Engineer: The target is the S1 motif domain of exoribonuclease 2 from Baumannia cicadellinicola subsp. Homalodisca coagulata.

Its sequence is: HIRYSAEIIDIYRNGMRIRLLDNGAIAFIPALLIHNIRDELICNQDIGIVQIQGKERYRQGDTIEVYIKEVHIDNRSIIAKIV

The starting design, a 74-residue minibinder, is: SKERIVNFIMDALADTGGDPEKTLKLLEKKLKKAKEEEEREIAKEAIKRIKEIKGSPEELVVTMSAFGMEVLNQ

What does the site look like?

Analyst: It combines hydrophobic target residues, including Phe28, Pro30, Leu32, Leu33 and Ile79, with polar and basic ones such as Arg13, Asn14, Arg38, Lys69 and Lys81. The binder lays helix 4 across the hydrophobic patch, while helix 1 faces the arginines and Asn14. Every structure and outcome here is computed, and none is measured.

Engineer: What does changing the binder's alanine 66 to leucine do?

Analyst: The modelled interaction gets weaker. Ala66, on helix 4, rests against the target's His72 and Ile79, and the mutant cannot be placed with confidence. Leucine is also hydrophobic but considerably bulkier, so I suspect a shortage of room. The starting design remains the incumbent, the best so far and the basis for the next mutant.

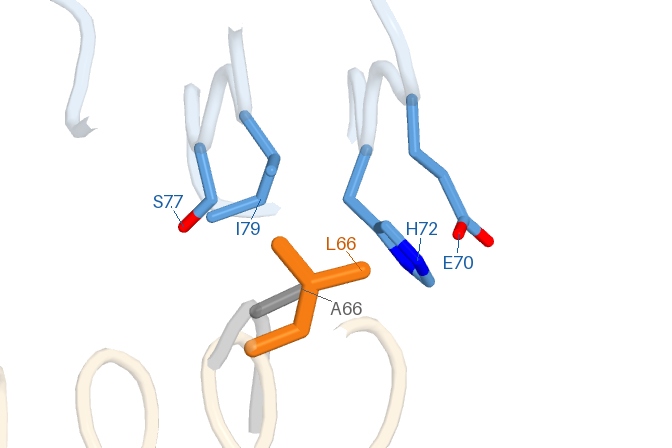
Alanine 66 to leucine near target Glu70, His72, Ser77 and Ile79, with the old side chain gray, the new one orange and target residues blue. Each close-up shows one of several predicted models, with close polar atoms joined by dashes; the text goes by what most predictions agree on, which may be fewer bonds.

Engineer: How about valine 61 to tryptophan?

Analyst: That mutant is predicted to bind more weakly. On helix 4, Val61 nestles against the target's Pro30, Leu32 and Leu33. No reliable pose emerges with tryptophan, whose double ring probably overfills a surface suited to a compact, branched side chain.

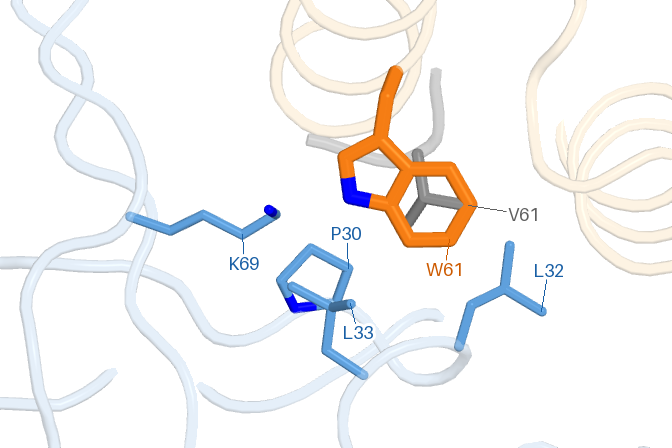
Valine 61 to tryptophan beside target Pro30, Leu32, Leu33 and Lys69.

Engineer: And threonine 63 to lysine?

Analyst: It weakens the modelled interaction. Thr63, also on helix 4, only grazes the target's Glu70. A lysine might seem a natural partner for that acid, but the mutant's placement is too uncertain to show any pairing. So light an original contact does not explain the loss.

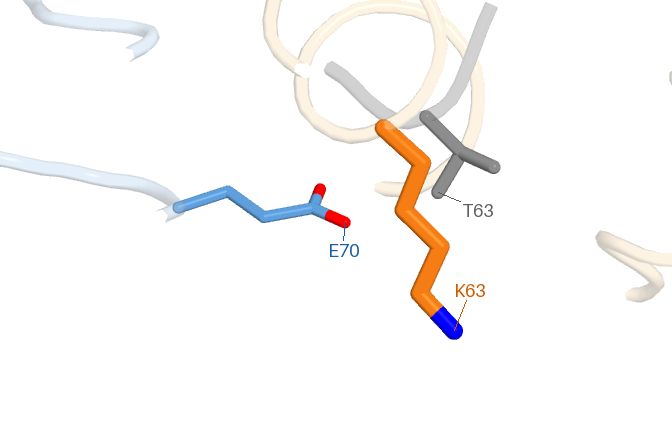
Threonine 63 to lysine, overlaid on the earlier pose near target Glu70.

Engineer: What happens with aspartate 11 to phenylalanine, serine 65 to glutamate and phenylalanine 67 to tryptophan together?

Analyst: Predicted binding is weaker, with no dependable pose. Asp11 on helix 1 forms salt bridges with the target's Arg13 and Arg38, which phenylalanine cannot do. On helix 4, Ser65 lies against target Phe28 and Pro30, a plausibly awkward place for a charge, while Phe67 has no lasting target contact. The blame cannot be assigned to any one substitution.

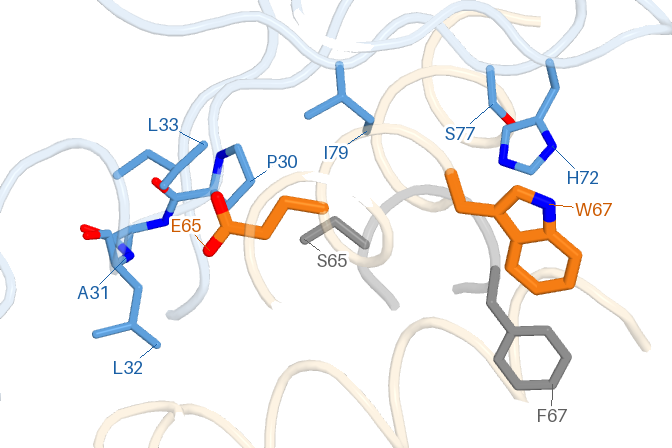
Serine 65 to glutamate and phenylalanine 67 to tryptophan, overlaid on the earlier pose, with target residues including Pro30, Leu32, His72 and Ile79.

Engineer: What about valine 62 to tryptophan?

Analyst: The mutant is expected to bind more weakly. Val62 sits on helix 4 among the target's Lys69, Glu70 and Ile79, where it can meet both the isoleucine and the carbon stems of charged side chains. Tryptophan may be the wrong size and shape, though its own contacts are unresolved.

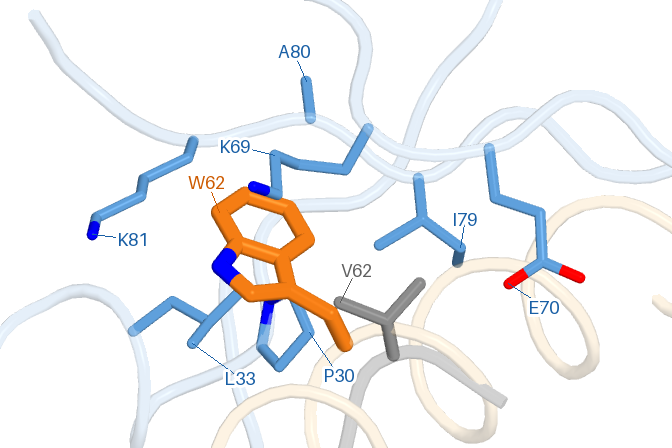
Valine 62 to tryptophan, superimposed on the earlier pose among target residues including Lys69, Glu70 and Ile79.

Engineer: Suppose we combine asparagine 7 to glycine, methionine 10 to histidine and valine 62 to threonine.

Analyst: The modelled interaction weakens, and the binder's position becomes uncertain. On helix 1, Asn7 brushes the target's Arg13 and Asn14, and Met10 leans on that same Asn14. Glycine could loosen the helix, and histidine is less adaptable than methionine. Threonine keeps valine's shape but brings a hydroxyl toward target Ile79. Any of these might contribute.

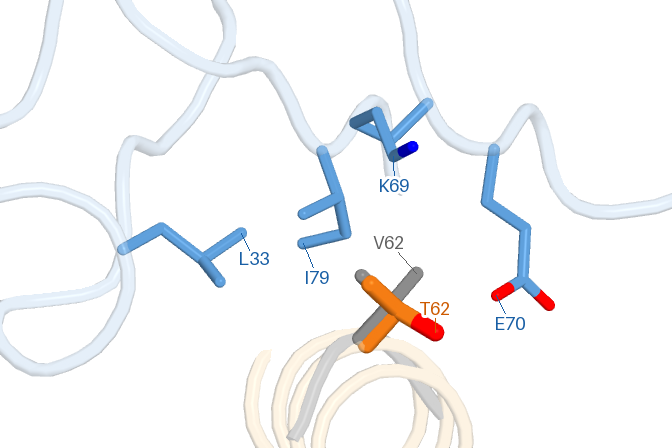
Valine 62 to threonine, laid onto the earlier pose beside target Leu33, Lys69, Glu70 and Ile79.

Engineer: How does aspartate 15 to glutamate fare?

Analyst: Predicted binding is about the same, so the incumbent stays. Asp15 on helix 1 makes a salt bridge with the target's Arg38, whereas the longer glutamate hardly meets it. That suggests this particular bridge contributes little in the starting design.

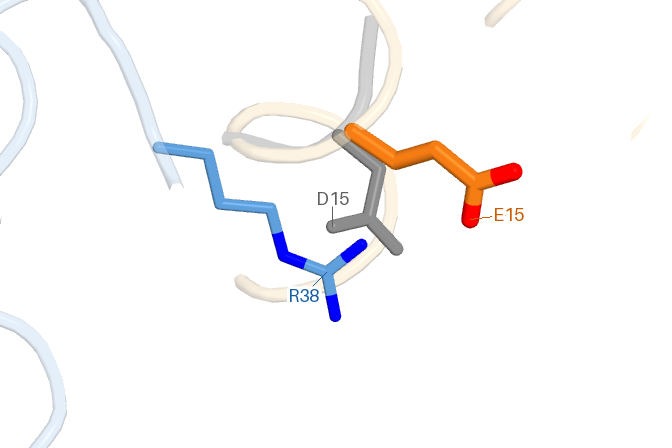
Aspartate 15 to glutamate beside target Arg38.

Engineer: And leucine 13 to tyrosine, glutamate 58 to aspartate and valine 62 to alanine?

Analyst: This combination is predicted to bind more weakly and has no trustworthy pose. Leu13 on helix 1 only skims target Leu32. Glu58 on helix 4 does more, lying against target Leu33 and pairing with Lys69 and Lys81. Aspartate may fall short of those lysines, and alanine would fill less space than Val62, but the effects are not separated.

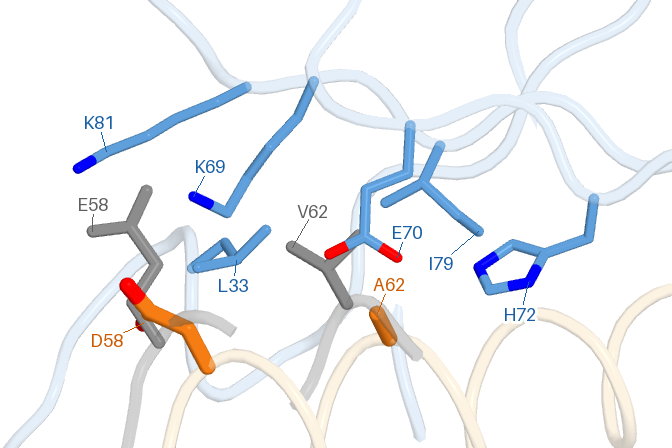
Valine 62 to alanine and glutamate 58 to aspartate, with target residues including Leu33, Lys69, Ile79 and Lys81.

Engineer: What of aspartate 11 to glutamate, threonine 63 to asparagine and phenylalanine 67 to glutamine?

Analyst: The modelled interaction gets weaker. Of these binder residues, only Asp11 has substantial contacts, its bridges to target Arg13 and Arg38. Glutamate keeps the charge but alters the reach, and losing the Phe67 ring might disturb the binder's own packing. Without a clear pose, both ideas are conjecture.

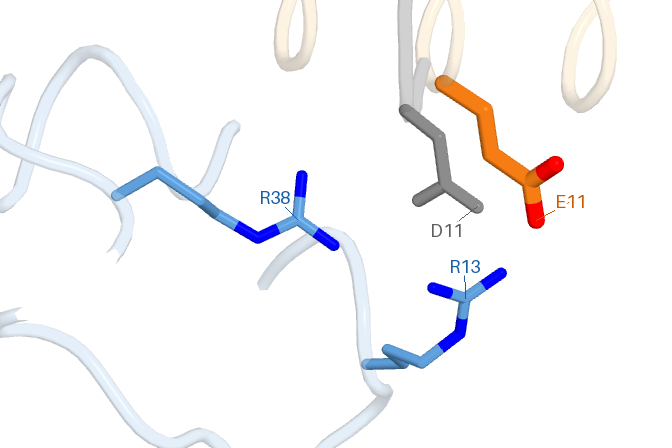
Aspartate 11 to glutamate, overlaid on the earlier pose near target Arg13 and Arg38.

Engineer: What does lysine 30 to glutamate do?

Analyst: The modelled interaction gets stronger, and this mutant becomes the incumbent. Position 30 is on the binder's helix 2, and neither side chain keeps contact with the target, so contacts do not explain the gain. A more negative binder may suit this basic site at long range.

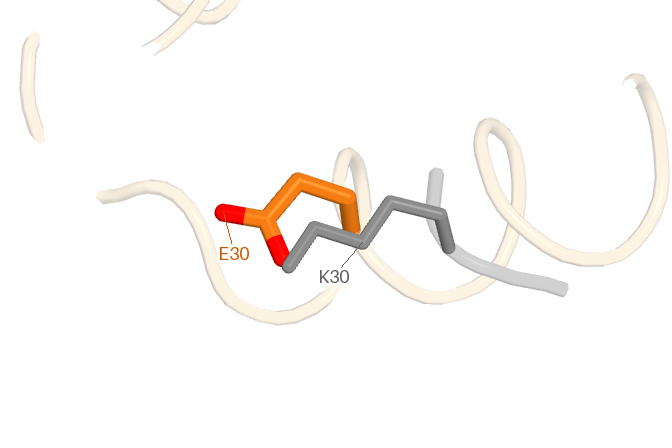
Lysine 30 to glutamate, with no target residue close enough to be drawn.

Engineer: With Glu30 in place, what about asparagine 7 to aspartate, aspartate 11 to asparagine and alanine 66 to glycine?

Analyst: That mutant is predicted to bind far more tightly, and all three substitutions pass into the new incumbent. Position 7 just grazes target Asn14 before and after. In the Glu30 design, Asp11 has a salt bridge to target Arg13 and a hydrogen bond to Asn14. Asn11 keeps the hydrogen bond and rests against the arginine instead, and the binder's Ala14 gains contact with target Asn14.

On helix 4, Ala66's packing against target His72 and Ile79 gives way to a hydrogen bond between the Gly66 backbone and target Ser77. Removing the methyl group may let the helix approach more closely, although this mutant alone cannot apportion credit.

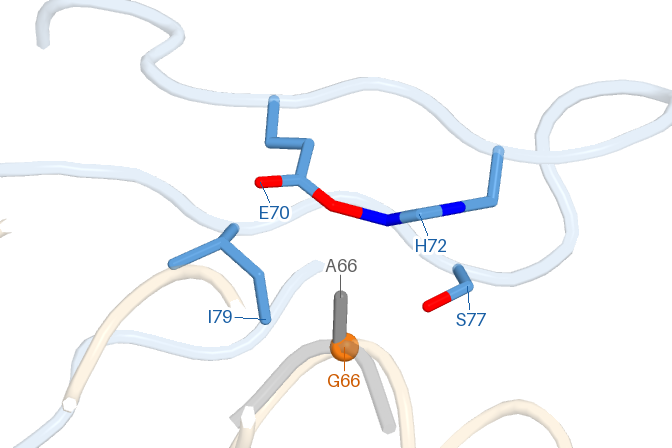
Alanine 66 to glycine near target Glu70, His72, Ser77 and Ile79.

Engineer: What if we change just asparagine 11 to aspartate, restoring the original?

Analyst: The modelled interaction becomes far weaker, so Asn11 stays. Aspartate forms salt bridges with target Arg13 and Arg38, and the binder's Ser65 gains contact with target Pro30. However, the binder's Met10 leaves target Phe28, Ala14 leaves target Asn14, and Asp15 loses its bridge to target Arg13. I infer that a charge here draws the interface into a poorer arrangement, so attractive local pairings can come at a larger cost elsewhere.

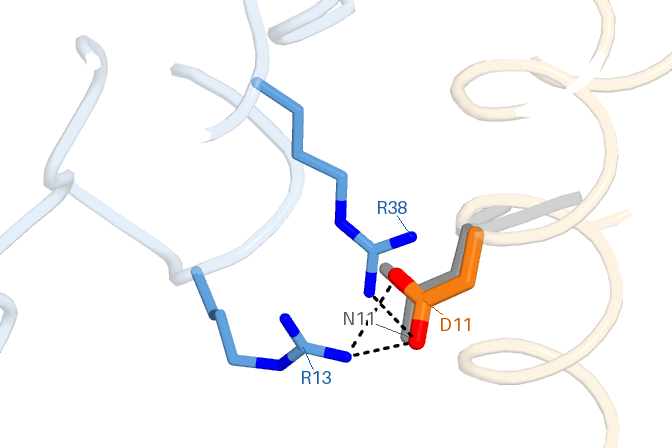
Asparagine 11 to aspartate near target Arg13 and Arg38, with the old binder laid onto the new pose.

Engineer: And the equivalent reversal, aspartate 7 to asparagine?

Analyst: Predicted binding is essentially unchanged, and the incumbent keeps Asp7. Asparagine makes a hydrogen bond to the target's Asn14, which aspartate only brushes, yet brings no clear benefit. Position 7 therefore seems to account for little of the earlier gain.

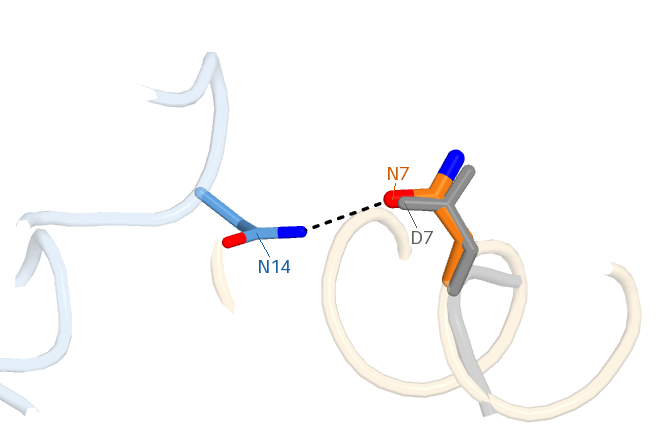
Aspartate 7 to asparagine beside target Asn14.

Engineer: How about aspartate 15 to phenylalanine?

Analyst: It is predicted to bind far more weakly. In this incumbent, Asp15 pairs with the target's Arg13, whereas its partner in the starting design is Arg38. The mutant has no settled pose, but an uncharged ring cannot supply that salt bridge, which is a likely reason for the drop.

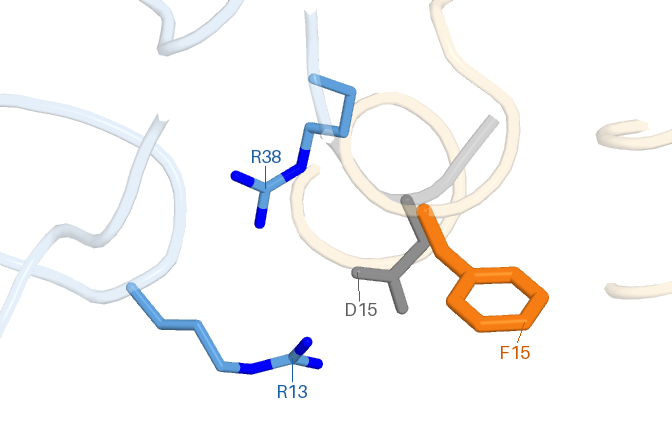
Aspartate 15 to phenylalanine, superimposed on the earlier pose near target Arg13 and Arg38.

Engineer: What comes of aspartate 7 to glutamate, asparagine 11 to threonine and the binder's glutamate 70 to arginine?

Analyst: A much weaker modelled interaction, with no reliable placement. In the incumbent, the binder's Glu70 on helix 4 lies against target His72 and hydrogen bonds to it, and arginine reverses its charge. Threonine may fail to reproduce Asn11's contacts with target Arg13 and Asn14, while Asp7 has little contact to lose. Their individual costs are unknown.

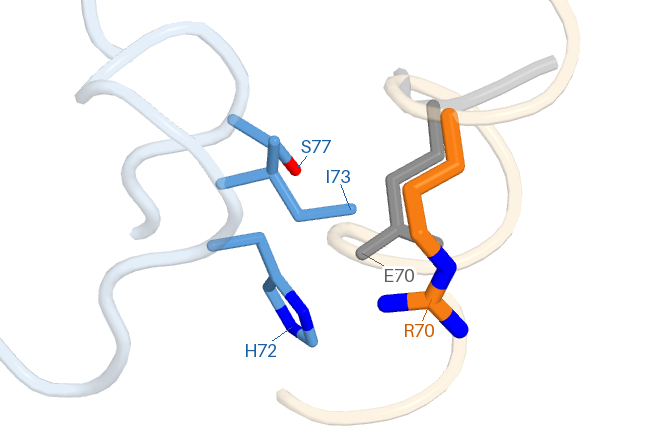
Binder glutamate 70 to arginine, overlaid on the earlier pose near target His72, Ile73 and Ser77.

Engineer: What does aspartate 15 to glutamate do in this incumbent?

Analyst: Here the mutant is predicted to bind far more weakly. Asp15's bridge to target Arg13 disappears, and glutamate finds no steady partner. The binder's Met10 also loses target Phe28, and Asn11 loses both target Arg13 and Asn14. The same substitution is neutral in the starting design, so side-chain length seems to matter once this position pairs with Arg13. Tolerance in one background need not carry over to another.

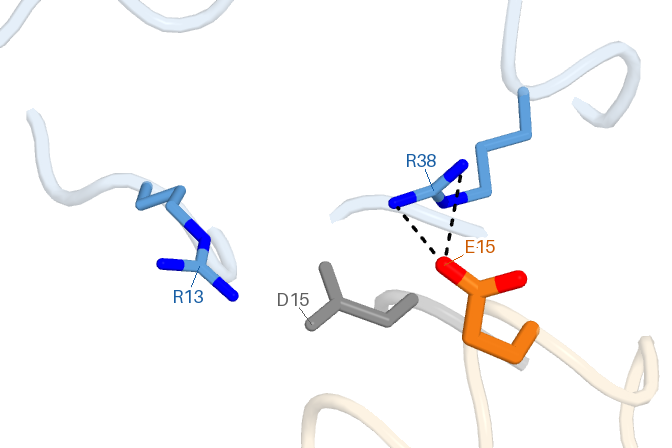
Aspartate 15 to glutamate with target Arg13 and Arg38.

Engineer: And asparagine 11 to aspartate, valine 62 to leucine and glycine 66 to alanine?

Analyst: The modelled interaction gets far weaker, and the pose is unresolved. Asp11 is already very costly alone. Leucine may fit poorly where Val62 meets target Lys69, Glu70 and Ile79, and alanine may hinder the backbone's approach to target Ser77, but this result establishes neither penalty.

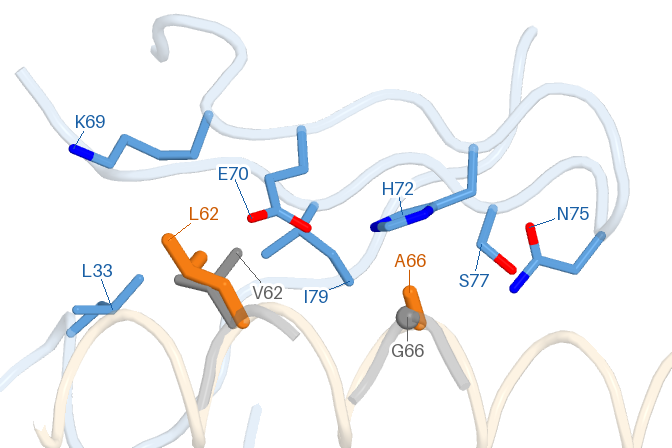
Valine 62 to leucine and glycine 66 to alanine, with target residues including Lys69, Glu70, Ser77 and Ile79.

Engineer: What about aspartate 7 to tyrosine, methionine 10 to aspartate and aspartate 15 to tryptophan?

Analyst: Much weaker binding is predicted. All three lie on helix 1. Aspartate puts a short, charged group where Met10 meets target Asn14 and Phe28, tryptophan removes the acid that pairs with target Arg13, and tyrosine adds bulk at a marginal contact. The first two look the likelier causes, but there is no credible pose to check against.

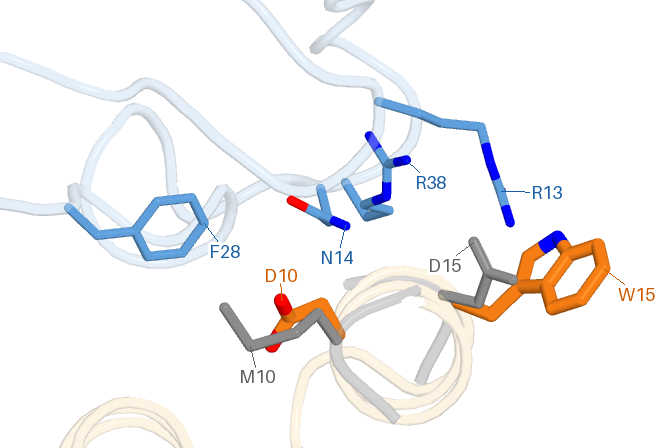
Methionine 10 to aspartate and aspartate 15 to tryptophan, laid onto the earlier pose near target Arg13, Asn14, Phe28 and Arg38.

Engineer: How do valine 62 to leucine, glycine 66 to asparagine and the binder's glutamate 70 to aspartate fare?

Analyst: Together they make the modelled interaction far weaker, leaving the binder's placement in doubt. Along helix 4, leucine changes the shape presented to target Ile79, asparagine adds a side chain where the backbone meets target Ser77, and aspartate shortens the reach toward target His72. Each could plausibly hurt, and the incumbent stands.

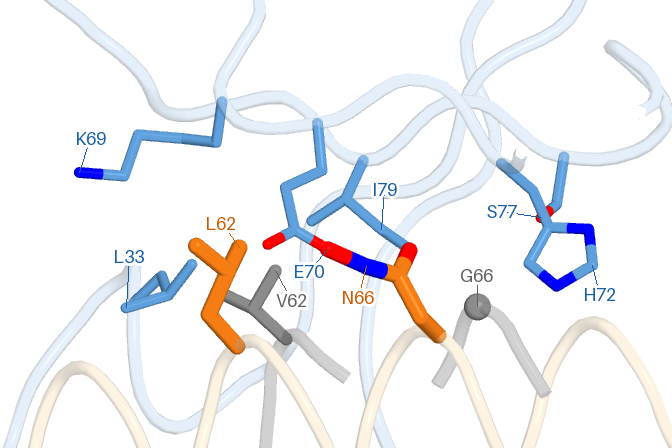
Valine 62 to leucine and glycine 66 to asparagine, with target residues including Lys69, His72, Ser77 and Ile79.

Engineer: Which design comes out best overall?

Analyst: The one carrying asparagine 7 to aspartate, aspartate 11 to asparagine, lysine 30 to glutamate and alanine 66 to glycine. It is predicted to bind far more tightly than the start, and its interface is modelled with confidence.

Its sequence is: SKERIVDFIMNALADTGGDPEKTLKLLEKELKKAKEEEEREIAKEAIKRIKEIKGSPEELVVTMSGFGMEVLNQ

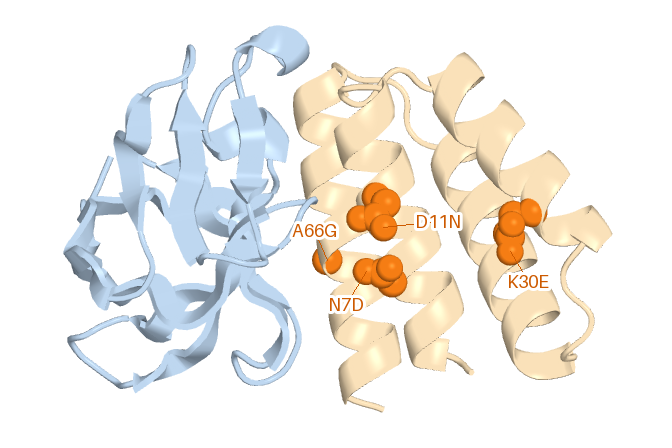
The whole final complex, with the target pale blue, the binder pale orange and the side chains that differ from the start as orange spheres.

Engineer: So what does this target want from a binder?

Analyst: On helix 4, the predictions favor compact residues over the hydrophobic patch: Val61 against target Pro30 and Leu32, Val62 against target Lys69, Glu70 and Ile79, and Ser65 against target Phe28 and Ile79. Gly66 offers its backbone to target Ser77, though its benefit is never isolated. Longer side chains flank these, with Glu58 bridging to target Lys69 and Lys81, Met69 covering target Phe28 and Ser77, and the binder's Glu70 hydrogen bonding to target His72.

On helix 1, they favor a flexible, hydrophobic Met10 against target Phe28, a small Ala14 beside target Asn14, a neutral amide at 11 and a short acid at 15 for target Arg13. Single substitutions give the firmest support for Asn11 and Asp15. Position 7 accepts aspartate or asparagine, and Glu30 helps from outside the interface.

The predictions argue against bulky replacements at binder positions 61, 62 and 66, lysine at 63 and aspartate at 11. Once Asp15 pairs with target Arg13, they favor keeping both its charge and its length.